Q: The target is Alkyl hydroperoxide reductase/Thiol specific antioxidant/Mal allergen from Actinobacillus delphinicola: MVIGQDAPPVAVYDINGNQLTLDAFKGHPFLINFWSQNCGMCIVELRKFAAFHDKYPQPLRILAVNIDGQSDKLKKFLAKENYPFSVGIDQIKITAGRYNLVGTPTTYYADKNGKIQAKFESIIPDEELEKLFKG

The starting nanobody, numbered sequentially, is: EVQLVESGGGLVQPGGSLRLSCVGSGRTLSNYIVGWYRQAPGQEPEFLARIFNQGPTKYADSVKGRFTISRDLAKSTVYLQMDYLKPEDTAVYYCNARNLPKQQSAWGQGTQVTVSS

Co-folded model of the target and the binder:
């Protein structure tokens, strides 16, 4: 993944069956996060993303991509967590493949033109995340 | 795009109650996350509560136990019941609705709540 490269297309659906695409994010900076329900650090980060998202009335847009696939366990987990941002399910890992995903959590920052400007291979530090939310 | 109108604000004595309403423009809010925020003059906006499509709720610690968010899908309305009101609850209260797949959101114009003796 090269800084300034177009963010690869996503091919995911949310838990309710709505297709999620990067076209909805055009014109706004956003995060693309890859996570697994079996990754404790991922869950810590998602909860931090939710707290930051709630803090800002015009929050940074986030697409959190689950790599486990849809299941009753995942449905119950998402219903309980009630995240205020988009969660997509990469059922057969096509999107993870396009991003050459090697581990979780992994988060990419894309600008309003959909160009990758940063990659984070661990939890994003609070100070960095605040800067991204402030723009 | 959905339009939102808040109502139910007003002047109330400390310890009193108010119920705020957030009405969507002729359409259900079933595919929206709806939240309440407040802002006092000179302060940053504060998140209060949100309700997800099927009813899961989230509350800020500052209002948990005193405020209750609920919905009436048939009326395209989300409510904020505010109990045991304090002077520090004085603010303009706003509702917000977000459609996550389309990344679209709307804000109401706000309703004033004043808690004063």
């Amino acid at each position: 993944m090269v800084i300034g490269q177009d963010a690869p297309p996503v091919a995911v659906y949310d838990i309710n069956g709505n297709q999620l695409t990067l076209d909805a994010f055009k014109g706004h900076p956003f995060l693309i996060n890859f996570w697994s329900q079996n990754c404790g650090m991922c869950i810590v980060e998602l909860r931090k993303f939710a707290a930051f998202h709630d803090k800002y009335p015009q929050p940074l847009r986030i697409l959190a991509v689950n790599i486990d696939g849809q299941s009753d366990k995942l449905k119950k987990f998402l219903a309980k967590e009630n995240y205020p941002f988009s969660v997509g399910i990469d059922q057969i890992k096509i999107t993870a493949g396009r991003y050459n995903l090697v581990g979780t959590p992994t988060t990419y920052y894309a600008d309003k033109n959909g160009k990758i400007q940063a990659k984070f291979e661990s939890i994003i530090p609070d100070e960095e995340l605040e800067k991204l939310f402030k723009g | 795009e959905v339009q939102l109108v808040e109502s139910g604000g007003g002047l109330v004595q400390p310890g009193g109650s108010l119920r705020l309403s957030c009405v969507g423009s002729g359409r259900t809010l079933s595919n929206y996350i709806v939240g309440w925020y407040r802002q006092a003059p000179g302060q940053e906006p504060e998140f209060l509560a949100r309700i997800f499509n099927q009813g899961p709720t989230k509350y800020a610690d500052s209002v948990k136990g005193r405020f209750t968010i609920s919905r009436d899908l048939a009326k395209s309305t989300v409510y904020l019941q505010m109990d045991y009101l304090k002077p520090e609850d004085t603010a303009v209260y706003y509702c917000n609705a977000r459609n996550l797949p389309k990344q679209q959101s709307a804000w109401g114009q706000g309703t004033q709540v004043t808690v004063s003796s």

A: Every structure and outcome here is a prediction, not a measurement.

Q: Does changing the binder's I to V at position 33, R to L at 50 and Q to W at 103 improve binding?

A: No, predicted binding is far worse, with no reliable pose. In the reference, binder I33 and R50 rest against target P84, R50 forms a salt bridge with target D54, and binder Q103 hydrogen-bonds to target S86. Leucine cannot replace that charge and tryptophan may be too bulky, but neither effect is isolated.

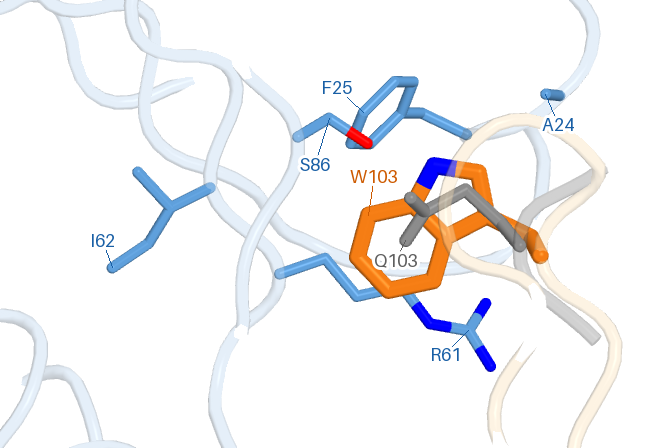
Q to W at position 103, overlaid on the reference pose, with the old side chain gray, the new orange, and target residues including A24, F25 and S86 blue. Here and below, any dashes link polar atoms that lie close in one sampled model; some don't hold up in repeat predictions, and the text doesn't count them.

Q: Is R to S at position 50, F to L at 52 and L to F at 100 a gain-of-binding combination?

A: No, it loses much of its predicted binding and has no dependable pose. Binder F52 only grazes target N82 in the reference, so losing the salt bridge or disturbing binder L100's fit against target P84 and F85 seems likelier to matter.

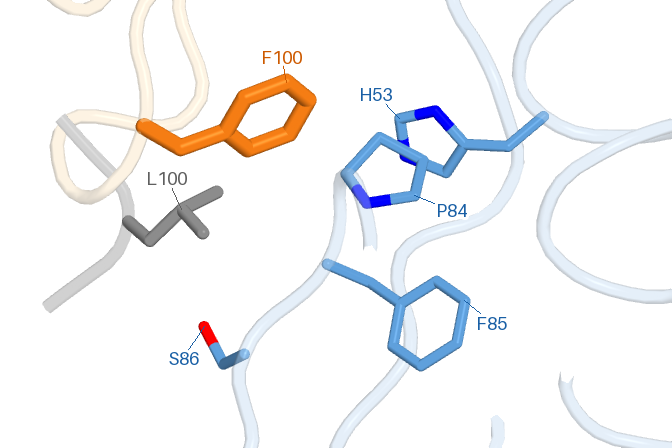
L to F at position 100, with target H53, P84, F85 and S86.

Q: Following P to Q at position 56, how does the binder compare with the reference?

A: It is predicted to bind comparably. Glutamine still lies against target N82 but loses the backbone hydrogen bond to it. Gains elsewhere, including binder F52 against target P84, may compensate.

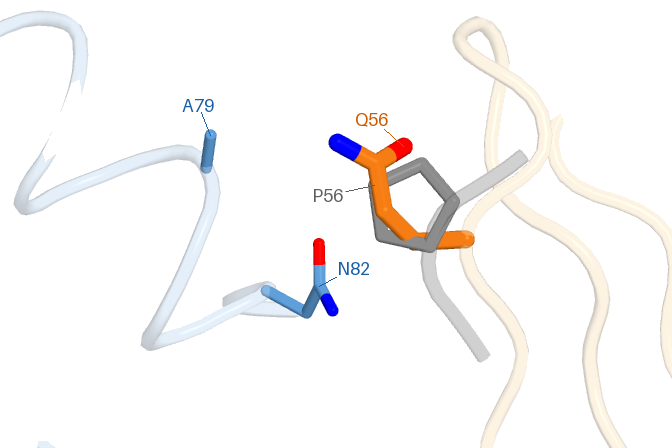
P to Q at position 56, with target A79 and N82.

Q: Does T to E at position 57 with R to Y at 98 improve binding?

A: No, predicted binding worsens. Tyrosine keeps contact with target H53 and adds P59, but glutamate finds no steady partner, and binder L100 loses its backbone hydrogen bond to target S86. Either mutation could be responsible.

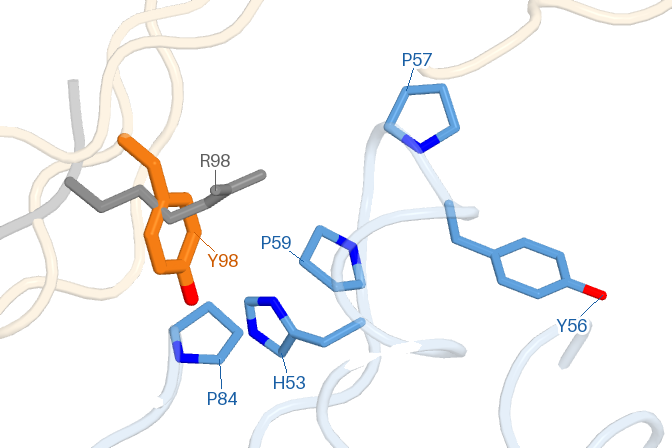
R to Y at position 98, with target H53 and P59.

Q: Should T to Q at position 57 be considered a gain-of-binding mutation?

A: Yes, it gains predicted binding and becomes the reference. Both side chains merely brush target N82, so local contacts don't explain it, though binder Y37 gains a hydrogen bond to target D54's backbone.

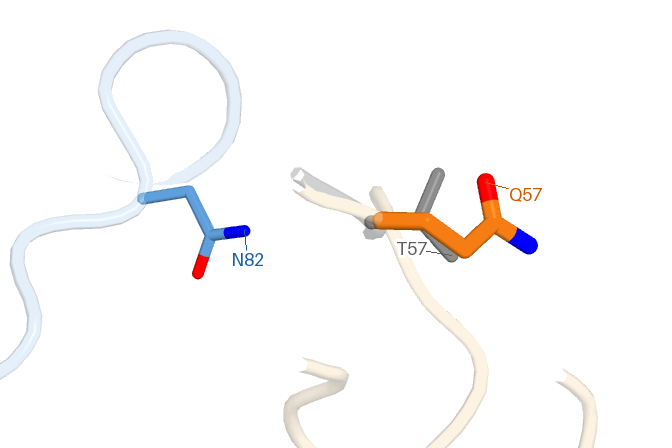
T to Q at position 57, with target N82.

Q: Following R to N at position 50 and P to N at 56, how does binding compare?

A: It is predicted to be far worse. Binder N56 hydrogen-bonds to target N82, but the short, neutral N50 hardly reaches target D54 and loses arginine's bonds to N82. Binder K58 pairs with D54 instead, apparently without making up the loss.

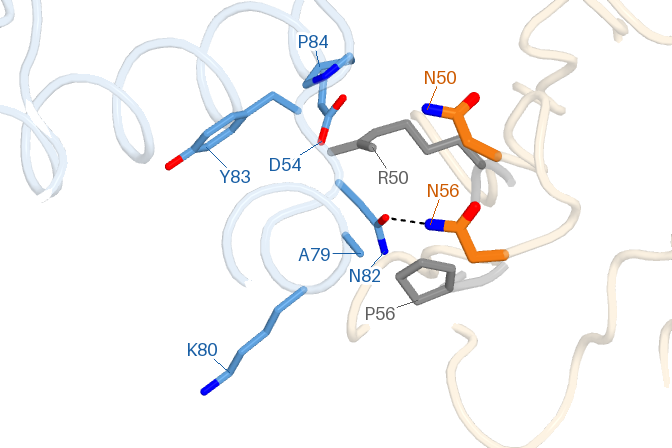
R to N at position 50 and P to N at 56, with target D54, N82 and P84.

Q: Does combining F to I at position 52, N to V at 53 and P to S at 56 improve binding?

A: Yes, predicted binding improves, making this the reference. Isoleucine settles against target N82, which phenylalanine only grazes, while valine just brushes target N16. Serine keeps the backbone bond to N82 and adds hydrogen bonds to N82 and target A79's backbone. A small polar residue plausibly suits this spot, though the mutations share the credit.

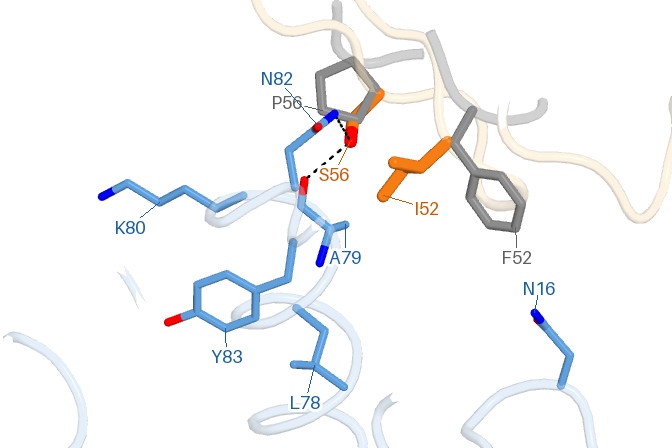
P to S at position 56 and F to I at 52, with target A79 and N82.

Q: Is K to R at position 102 a gain-of-binding mutation?

A: No, it is neutral in the prediction, and lysine stays. Both side chains are positive and scarcely reach target A24.

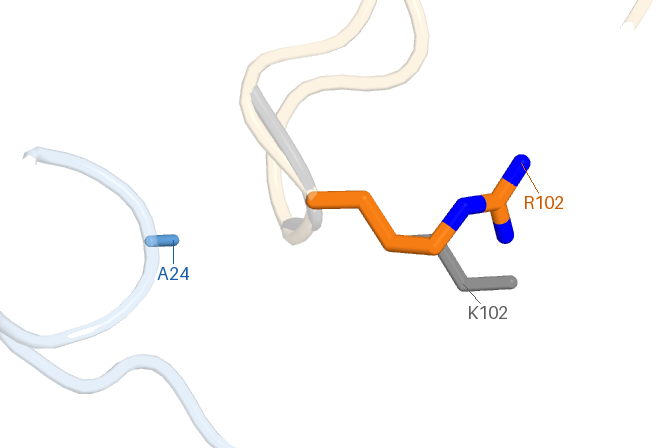
K to R at position 102, with target A24.

Q: Following Q to T at position 57, how does the mutant compare?

A: It is expected to bind comparably, and glutamine stays. Either residue only skims target N82, and this reversal suggests that glutamine's earlier advantage depends on its surroundings.

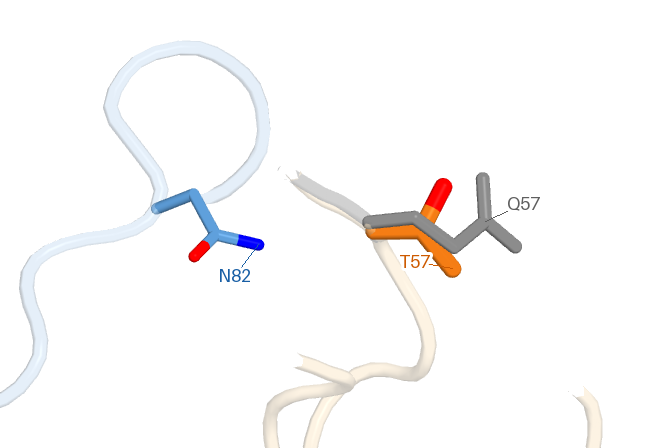
Q to T at position 57, with target N82.

Q: Does combining R to G at position 50, L to R at 100 and P to L at 101 improve binding?

A: No, predicted binding falls sharply, leaving no trustworthy pose. Glycine removes the salt bridge, a charge replaces leucine beside target F85, and the rigid proline against target N18 and L20 disappears. Any of these could hurt.

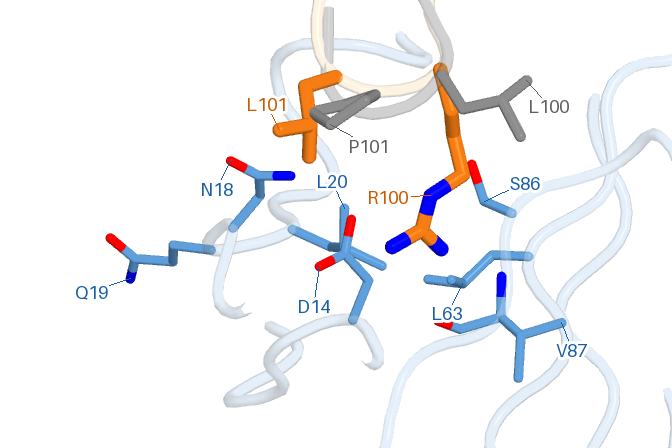
L to R at position 100 and P to L at 101, overlaid on the reference pose, with target N18, L20 and S86.

Q: Is R to S at position 50, V to A at 53 and Q to L at 103 a gain-of-binding combination?

A: No, the predicted loss is large and the pose uncertain. Serine cannot reproduce arginine's links to target D54, N82 and P84, and leucine lacks glutamine's amide for bonding to target S86. Valine's faint contact probably matters less.

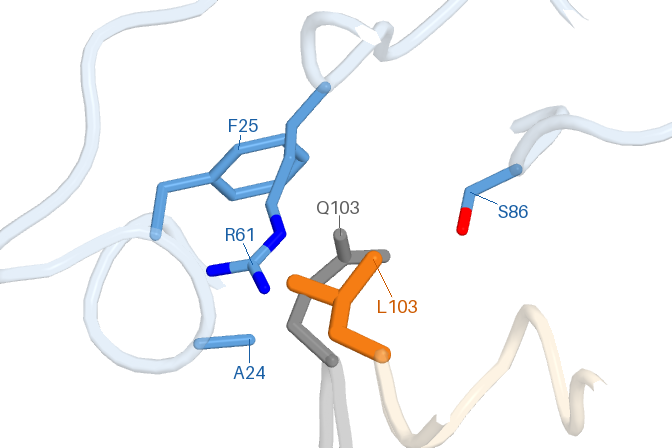
Q to L at position 103, with target A24, F25, R61 and S86.

Q: Following K to E at position 58, how does binding compare?

A: It is modelled as far worse, with no convincing pose. The reference lysine lies against target N82, near target D54. Glutamate may repel that aspartate or compete with it for binder R50.

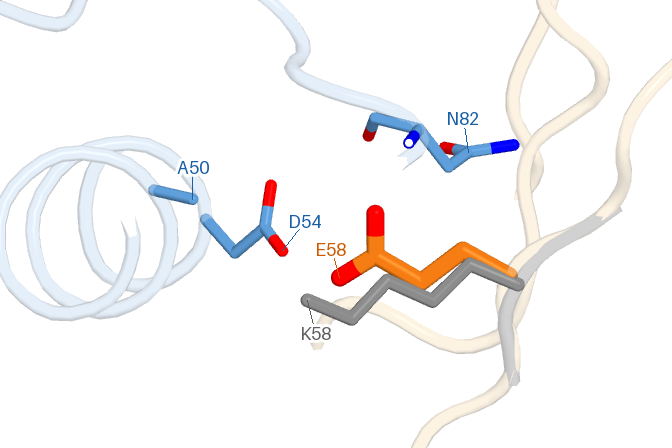
K to E at position 58, overlaid on the reference pose, with target A50, D54 and N82.

Q: Does I to N at position 33 with Q to L at 54 improve binding?

A: Yes, predicted binding improves, and both carry forward. Where glutamine hardly meets the target, leucine nestles against target I15, K75, L78 and A79. Asparagine loosens the contact with target P84, while binder R98 gains contact with target H53 and a hydrogen bond to target P57's backbone. Covering the largely nonpolar patch is a plausible cause, but it isn't isolated.

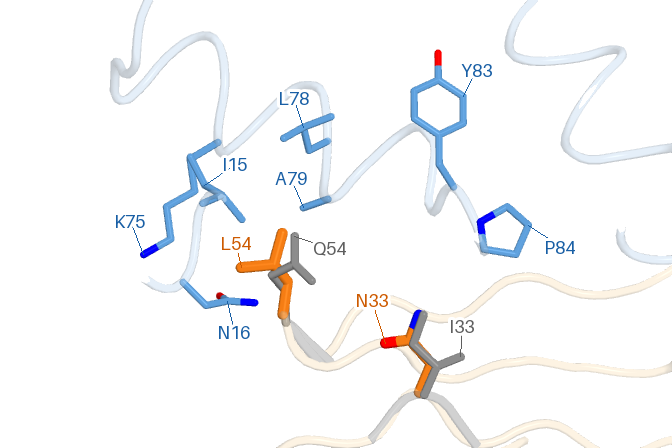
Q to L at position 54 and I to N at 33, with target I15, K75, L78, A79 and P84.

Q: Is R to Y at position 50, I to S at 52 and L to F at 54 a gain-of-binding combination?

A: No, predicted binding drops steeply. Tyrosine still reaches target N82 and P84 but forms no salt bridge. Serine largely withdraws from N82, and phenylalanine meets target I15 and N16 while giving up K75, L78 and A79.

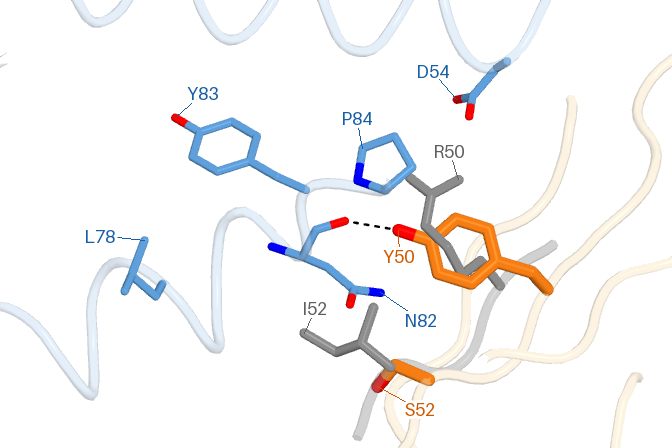
R to Y at position 50 and I to S at 52, with target D54, N82 and P84.

Q: Following L to S at position 54 and R to L at 98, how does the binder compare?

A: It is predicted to bind worse than the reference. Serine seems too small and polar for the patch around target L78. Leucine loses arginine's contacts with target H53, P57 and P59, only grazing P84. Both may contribute.

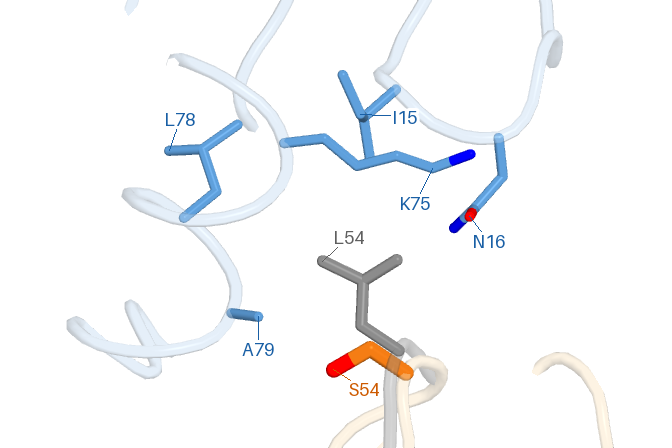
L to S at position 54, with target I15, K75, L78 and A79.

Q: Which design is best overall?

A: It carries I to N at position 33, F to I at 52, N to V at 53, Q to L at 54, P to S at 56 and T to Q at 57. Its modelled interface is confident, and it is predicted to bind far better than the start: EVQLVESGGGLVQPGGSLRLSCVGSGRTLSNYNVGWYRQAPGQEPEFLARIIVLGSQKYADSVKGRFTISRDLAKSTVYLQMDYLKPEDTAVYYCNARNLPKQQSAWGQGTQVTVSS

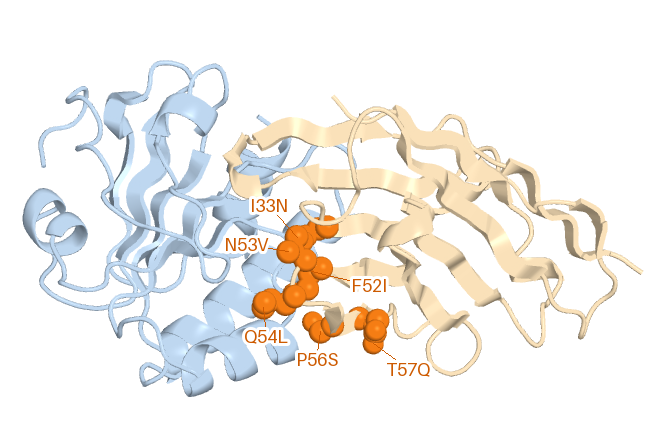
The final complex, with the target pale blue, the binder pale orange and side chains differing from the start as orange spheres.

Q: What does this target want from a binder?

A: The predictions favor arginine at binder position 50, linking target D54, N82 and P84. Every mutant replacing it fares far worse, although each carries other mutations too. Elsewhere in CDR2, they favor leucine at 54 for the nonpolar patch, with aliphatic I52, small, polar S56 and positive K58 around target N82.

In CDR3, they favor keeping binder R98 to bond with target P57's backbone, nonpolar L100 and P101 against target F85 and L20, and polar Q103 bonding to target S86. The binder's framework adds P45 and W107 against target P57, and F47 against target D54, though no mutant tests these.

The predictions argue against a negative charge at binder position 58 and, less directly, against removing either arginine or putting a small polar residue at 54.